Engineer: The target is the beta subunit of methionine--tRNA ligase from Desulfovibrio, possibly just one domain of it, with this sequence: ALQQEAPAEKAPKAAPAAEGQSGEISFDQFKAVEMRAGTVVVAEKHPNADRILRLEIDFDEGQPRQILSGLADYYKPEELVGKQVIAVLNLAPRKIRGLMSNGMVLTAEKDGKLSVLTPAAPVPNGSQIA

The starting design is a 79-residue minibinder: GEEEEEEDLEEIRRKIEKLRKVLPDNPEIAQRISNLYRVYMKNRKSSYYAKVFKRVLRLLLKNLPEEIARRVLEIFGIQ

How does it sit?

Analyst: Every structure and binding effect here is computed, not measured. The binder docks through two helices. On helix 2, its Glu28 forms a salt bridge with target Lys83, Gln31 lies against Pro122, and Arg32 and Asn35 hydrogen-bond to the target backbone between Glu78 and Gly82. Binder Leu36 and Val39 flank target Val41, and Lys42 pairs with target Asp60.

On helix 3, binder Tyr48 and Tyr49 hydrogen-bond to target Glu56 and Asp58, respectively. Binder Val52 covers target Val41 and Val42, Val56 meets Val81, and Leu59 meets Glu78.

Engineer: What does Glu28→Ile/Arg32→Trp do on helix 2?

Analyst: It is expected to reduce affinity sharply. Ile28 cannot form the salt bridge with target Lys83. Trp32 still rests against target Glu79, Gly82 and Lys83, but loses arginine's hydrogen bonds to the backbone of Glu78, Glu79 and Val81. Either loss could be responsible. The starting design remains the current lead.

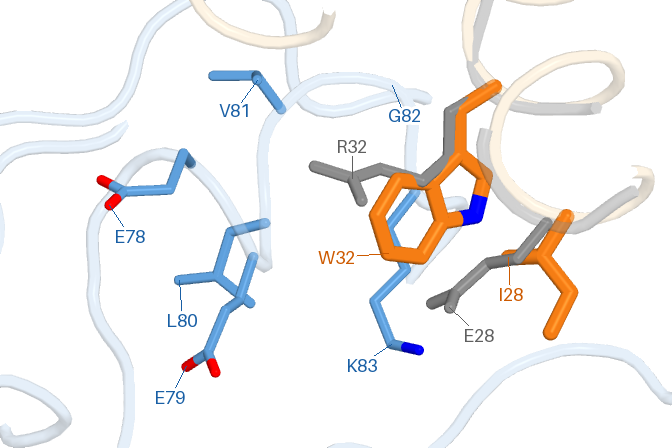
Glu28→Ile/Arg32→Trp near target Glu78 through Lys83, with old side chains gray, new ones orange and target residues blue. Here and below, any dashes link polar atoms that lie close in one sampled model; the text follows the consensus of the predictions, so the two can differ.

Engineer: And Lys42→Pro, farther along that helix?

Analyst: This candidate is far inferior by the score. The salt bridge with target Asp60 disappears and the binder shifts, also breaking the pairing of its Glu28 with target Lys83. Proline lacks both a charge and a backbone NH, so helix distortion may compound the loss.

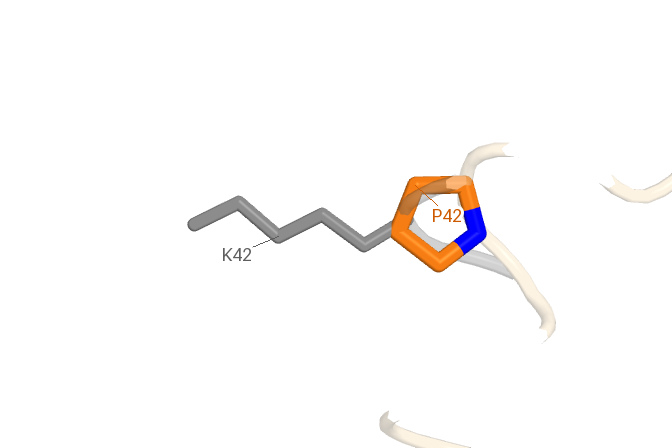
Lys42→Pro, with the old binder overlaid on the new pose and no target residue near enough to draw.

Engineer: What about Arg32→Tyr alone?

Analyst: It is computed to be unfavorable. Tyr32 hydrogen-bonds to target Lys83, but arginine's backbone bonds are gone, as is the salt bridge from binder Glu28. A single hydroxyl is probably a poor replacement for a guanidinium group that can reach several carbonyls.

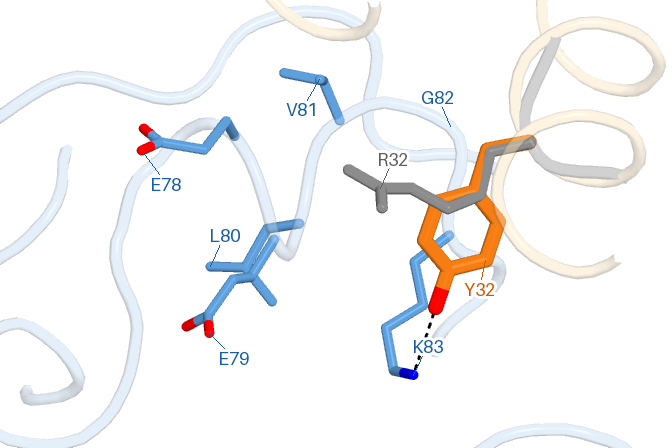
Arg32→Tyr beside target Glu78 through Lys83.

Engineer: How does Asn35→Glu fare, one turn along?

Analyst: The substitution is expected to reduce affinity. Asn35 hydrogen-bonds to the backbone of target Gly82, whereas Glu35 only grazes that area. Asparagine's amide can donate to a carbonyl and a carboxylate cannot, which may explain the difference.

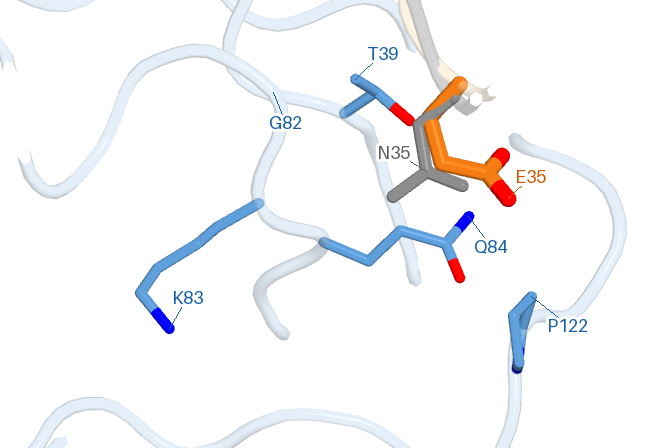
Asn35→Glu with target Thr39, Gly82, Lys83, Gln84 and Pro122.

Engineer: And Lys62→Leu on helix 3?

Analyst: The score is essentially unchanged. Neither side chain keeps a steady hold on the target, so the current lead retains lysine.

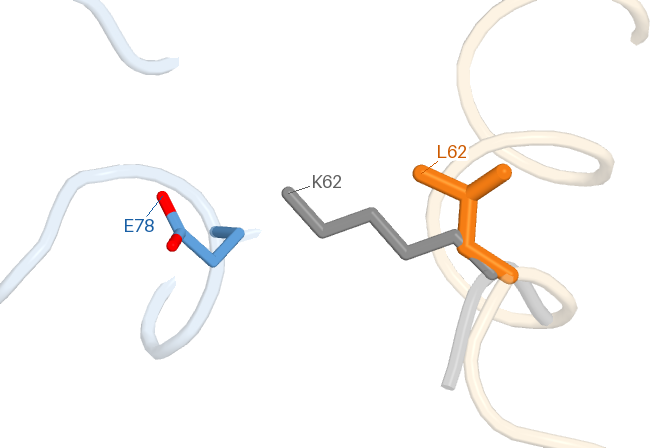
Lys62→Leu with target Glu78.

Engineer: What happens with Leu36→Asn/Leu59→Asn, one on each helix?

Analyst: A large drop in affinity is expected. Leu36 nestles against target Val41, Val81 and Gly82, which Asn36 merely brushes, and Asn59 gives up leucine's contact with target Glu78. Two nonpolar contacts go at once, so neither can be singled out.

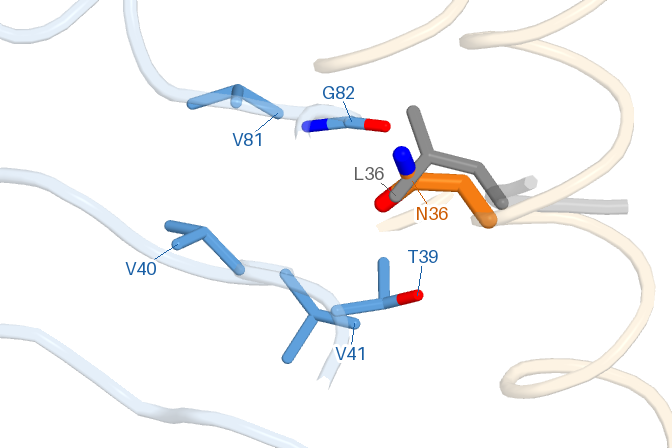
Leu36→Asn, one of the two substitutions, with target Thr39, Val40, Val41, Val81 and Gly82.

Engineer: What if the only change is Leu59→His?

Analyst: That is computed to be strongly unfavorable. Histidine lies against target Glu78 just as leucine does, so the contacts don't explain it. The position may prefer an aliphatic side chain.

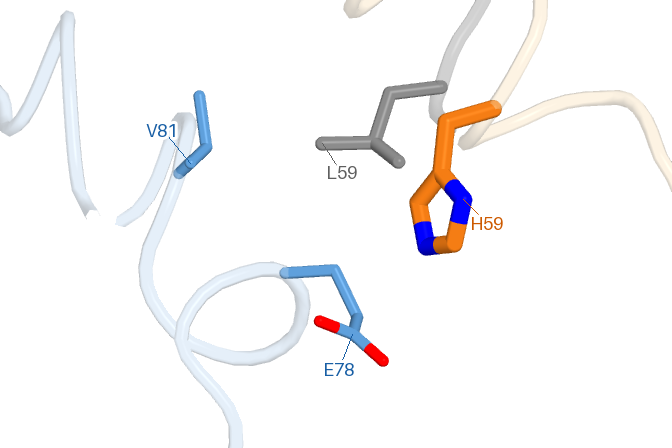
Leu59→His with target Glu78 and Val81.

Engineer: How about Gln31→Leu/Val52→Ile, again spanning both helices?

Analyst: This candidate is superior by the score and becomes the current lead. The partners stay the same: target Pro122 for binder position 31, and target Val41 and Val42 for position 52. Leucine plausibly suits the nonpolar proline ring better than glutamine, and isoleucine adds a carbon over the valines, but the credit cannot be divided.

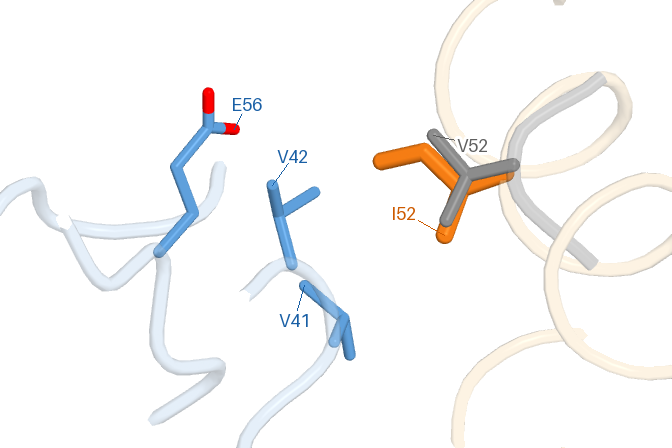
Val52→Ile, one of the two substitutions, with target Val41, Val42 and Glu56.

Engineer: On that background, what does Asn35→Ser/Leu36→Phe do?

Analyst: It is far inferior to the current lead by the score. The shorter Ser35 loses the hydrogen bond to target Gly82. Phe36 keeps target Val41 but not Val81 or Gly82, and binder Tyr48 and Tyr49 lose some packing. The missing bond, the bulky ring or both could be at fault.

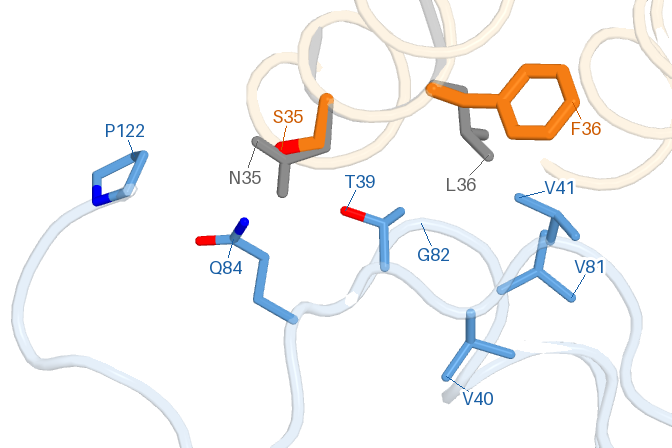
Asn35→Ser/Leu36→Phe with target Thr39, Val41, Val81, Gly82 and nearby residues.

Engineer: And Leu36→Ser by itself?

Analyst: Affinity is expected to stay about the same, although serine only skims target Thr39 and Gly82. Leucine's packing therefore looks dispensable here, which cautions against blaming its loss alone for the results of the paired substitutions. The current lead keeps Leu36.

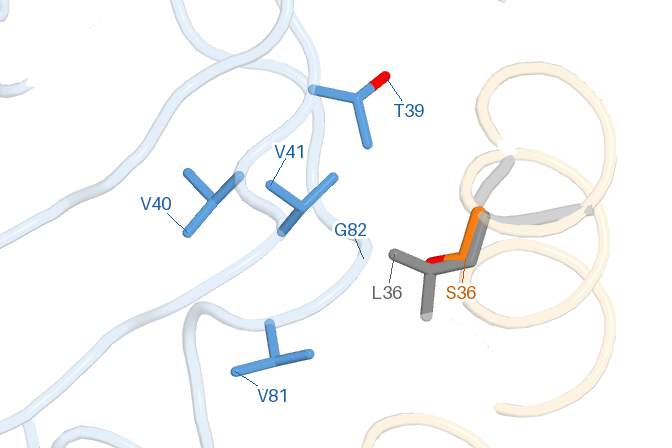
Leu36→Ser with target Thr39, Val40, Val41, Val81 and Gly82.

Engineer: What about Tyr49→Phe on helix 3?

Analyst: It is computed to be neutral and is not carried forward. Removing the hydroxyl ends the hydrogen bond to target Asp58, while the ring stays against the loop at Gln63 and Pro64. That bond apparently adds little, perhaps because water competes for it.

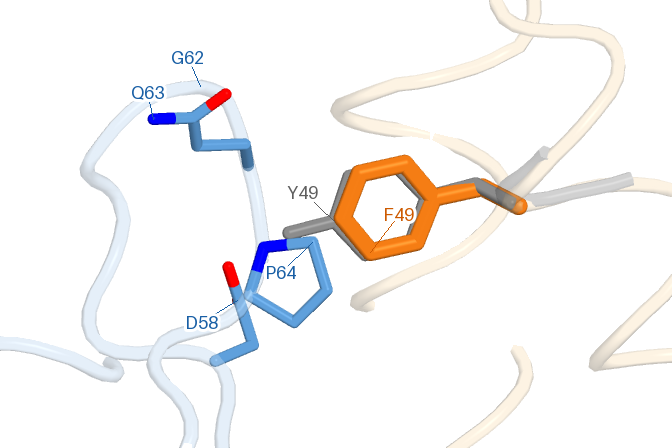
Tyr49→Phe with target Asp58, Gly62, Gln63 and Pro64.

Engineer: And Arg55→His, on the same helix?

Analyst: The candidate is level with the current lead by the score. Arginine only brushes target Val42 and histidine makes no lasting contact, so little seems at stake. Arg55 stays.

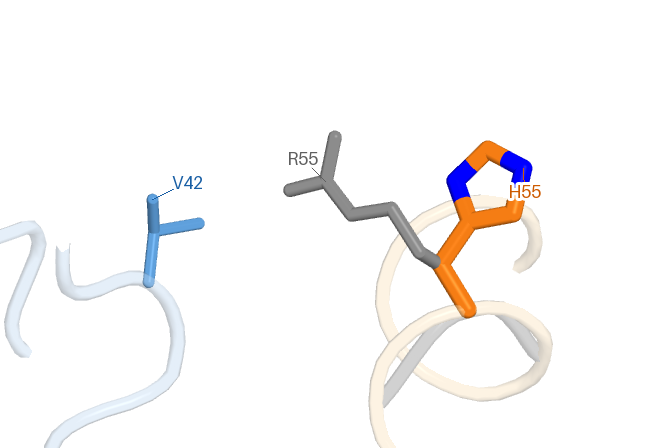
Arg55→His with target Val42.

Engineer: How does Ile52→Thr compare?

Analyst: No real change in affinity is expected, and Ile52 stays. Threonine, also beta-branched, keeps target Val41 but lets go of Val42. This tolerance hints that Leu31 supplied more of the earlier gain, though no candidate isolates it.

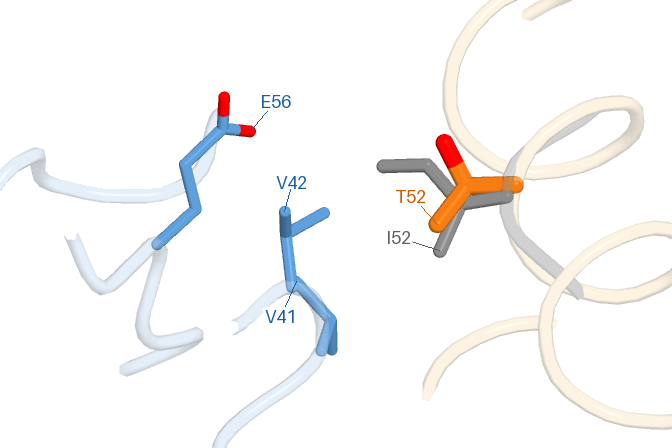
Ile52→Thr with target Val41, Val42 and Glu56.

Engineer: What does Leu60→Tyr do, farther along helix 3?

Analyst: It is inferior by the score. Leucine only grazes target Glu78 and Val81. Tyrosine gains a hydrogen bond to the Val81 backbone, but binder Arg32 loses its own bond there. The new bond seems to displace a more useful one.

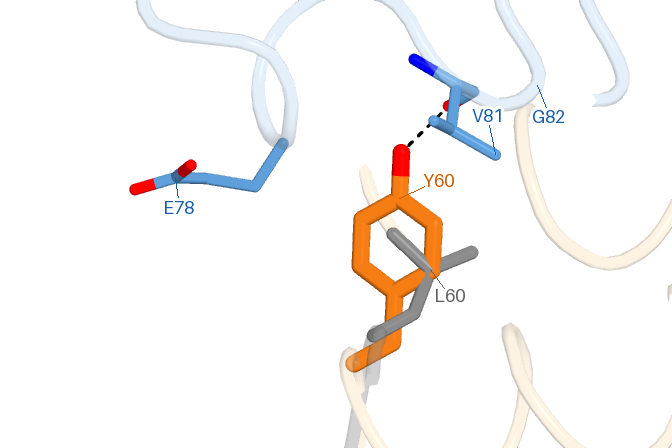
Leu60→Tyr with target Glu78, Val81 and Gly82.

Engineer: And Glu28→Gln/Lys42→Pro on helix 2?

Analyst: The pair is computed to be highly unfavorable. The salt bridges to target Lys83 and Asp60 both vanish, and the binder shifts, taking its Leu31 off target Pro122 and breaking the bond from Asn35 to target Gly82. Proline alone causes a similar setback, so the effect of Gln28 is unclear.

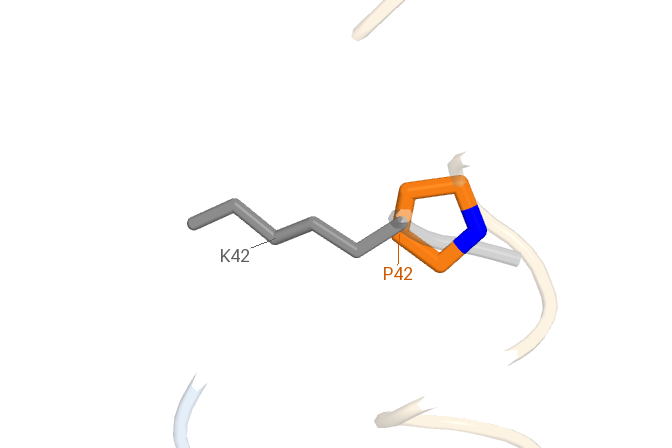
Lys42→Pro from this pair, with the old binder overlaid on the new pose and no target residue close enough to show.

Engineer: What about Leu31→Ala/Arg32→Phe?

Analyst: These are expected to reduce affinity greatly. Ala31 no longer reaches target Pro122. Phe32 lies on target Gly82 and Lys83 but cannot hydrogen-bond to the backbone of Glu78 and Val81, and binder Glu28 loses its salt bridge. A new one between binder Lys62 and target Glu78 evidently fails to compensate.

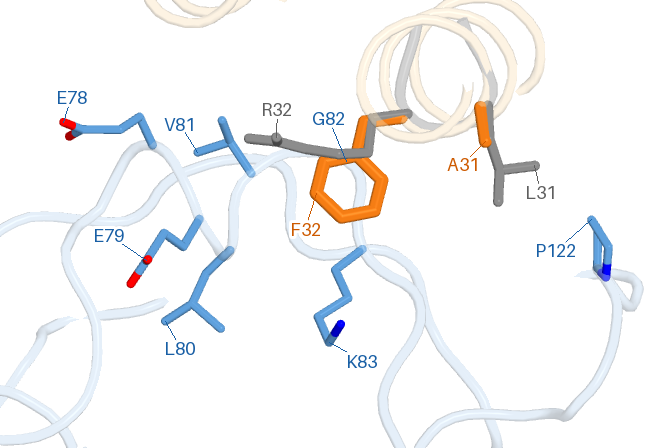
Leu31→Ala/Arg32→Phe with target Glu78 through Lys83 and Pro122.

Engineer: How does Arg32→Tyr fare with Leu31 and Ile52 present?

Analyst: Again it is inferior by the score. Tyrosine trades the backbone bonds for one to target Lys83, and the salt bridge from binder Glu28 breaks. The same result on two backgrounds supports a preference for arginine.

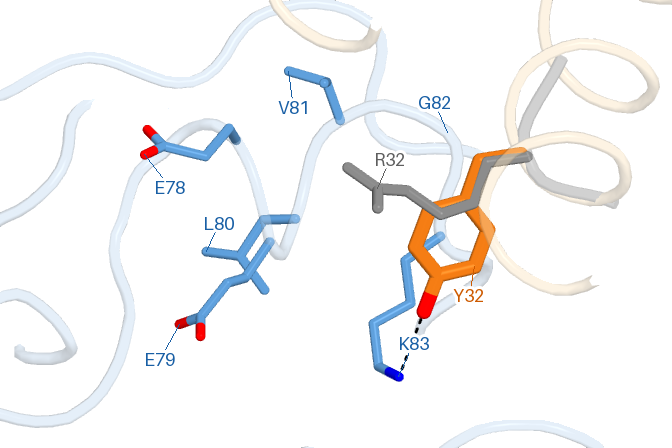
Arg32→Tyr in the current lead, with target Glu78 through Lys83.

Engineer: And Val56→Asn on helix 3?

Analyst: It is expected to enhance affinity, and this candidate becomes the current lead. Asparagine preserves valine's contact with target Val81 and adds a hydrogen bond to the backbone of target Val41. Its amide probably satisfies a polar group on that strand which valine cannot.

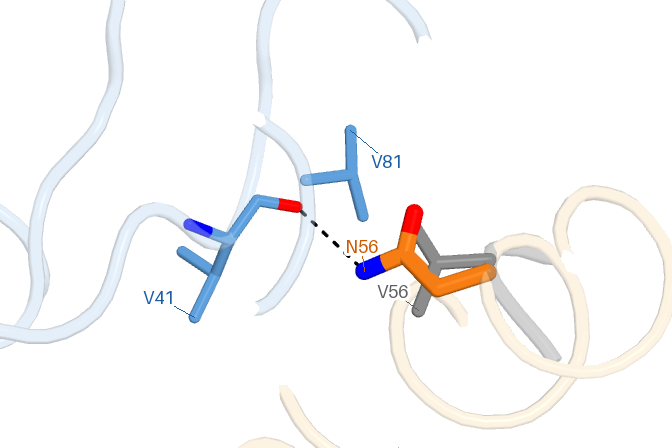
Val56→Asn with target Val41 and Val81.

Engineer: Which design is best overall?

Analyst: That one, carrying Gln31→Leu/Val52→Ile/Val56→Asn. It is far superior to the start by the score, and its interface is predicted with confidence. Its sequence is: GEEEEEEDLEEIRRKIEKLRKVLPDNPEIALRISNLYRVYMKNRKSSYYAKIFKRNLRLLLKNLPEEIARRVLEIFGIQ

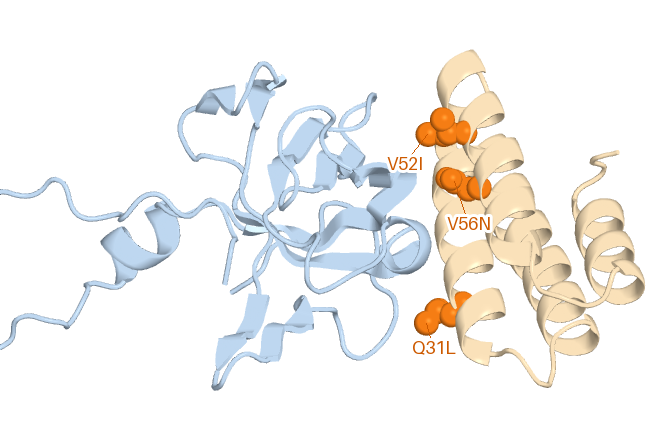
The final complex, with the target pale blue, the binder pale orange and the side chains that differ from the start as orange spheres.

Engineer: So what does this target want from a binder?

Analyst: The predictions favor side chains that hydrogen-bond to its backbone: binder Arg32 to target Glu78 and Val81, Asn35 to Gly82, and Asn56 to Val41. They also favor an aliphatic Leu59 by target Glu78 and Val81 and, as a pair, Leu31 on target Pro122 with Ile52 over Val41 and Val42. Binder Glu28 and Lys42 complement target Lys83 and Asp60, though neither salt bridge's value is isolated.

There is latitude on the binder for serine at 36, phenylalanine at 49, threonine at 52, histidine at 55 and leucine at 62. The predictions argue against aromatic rings at 32, glutamate at 35, proline at 42, histidine at 59, and a tyrosine at 60 that competes with Arg32 for the target's backbone.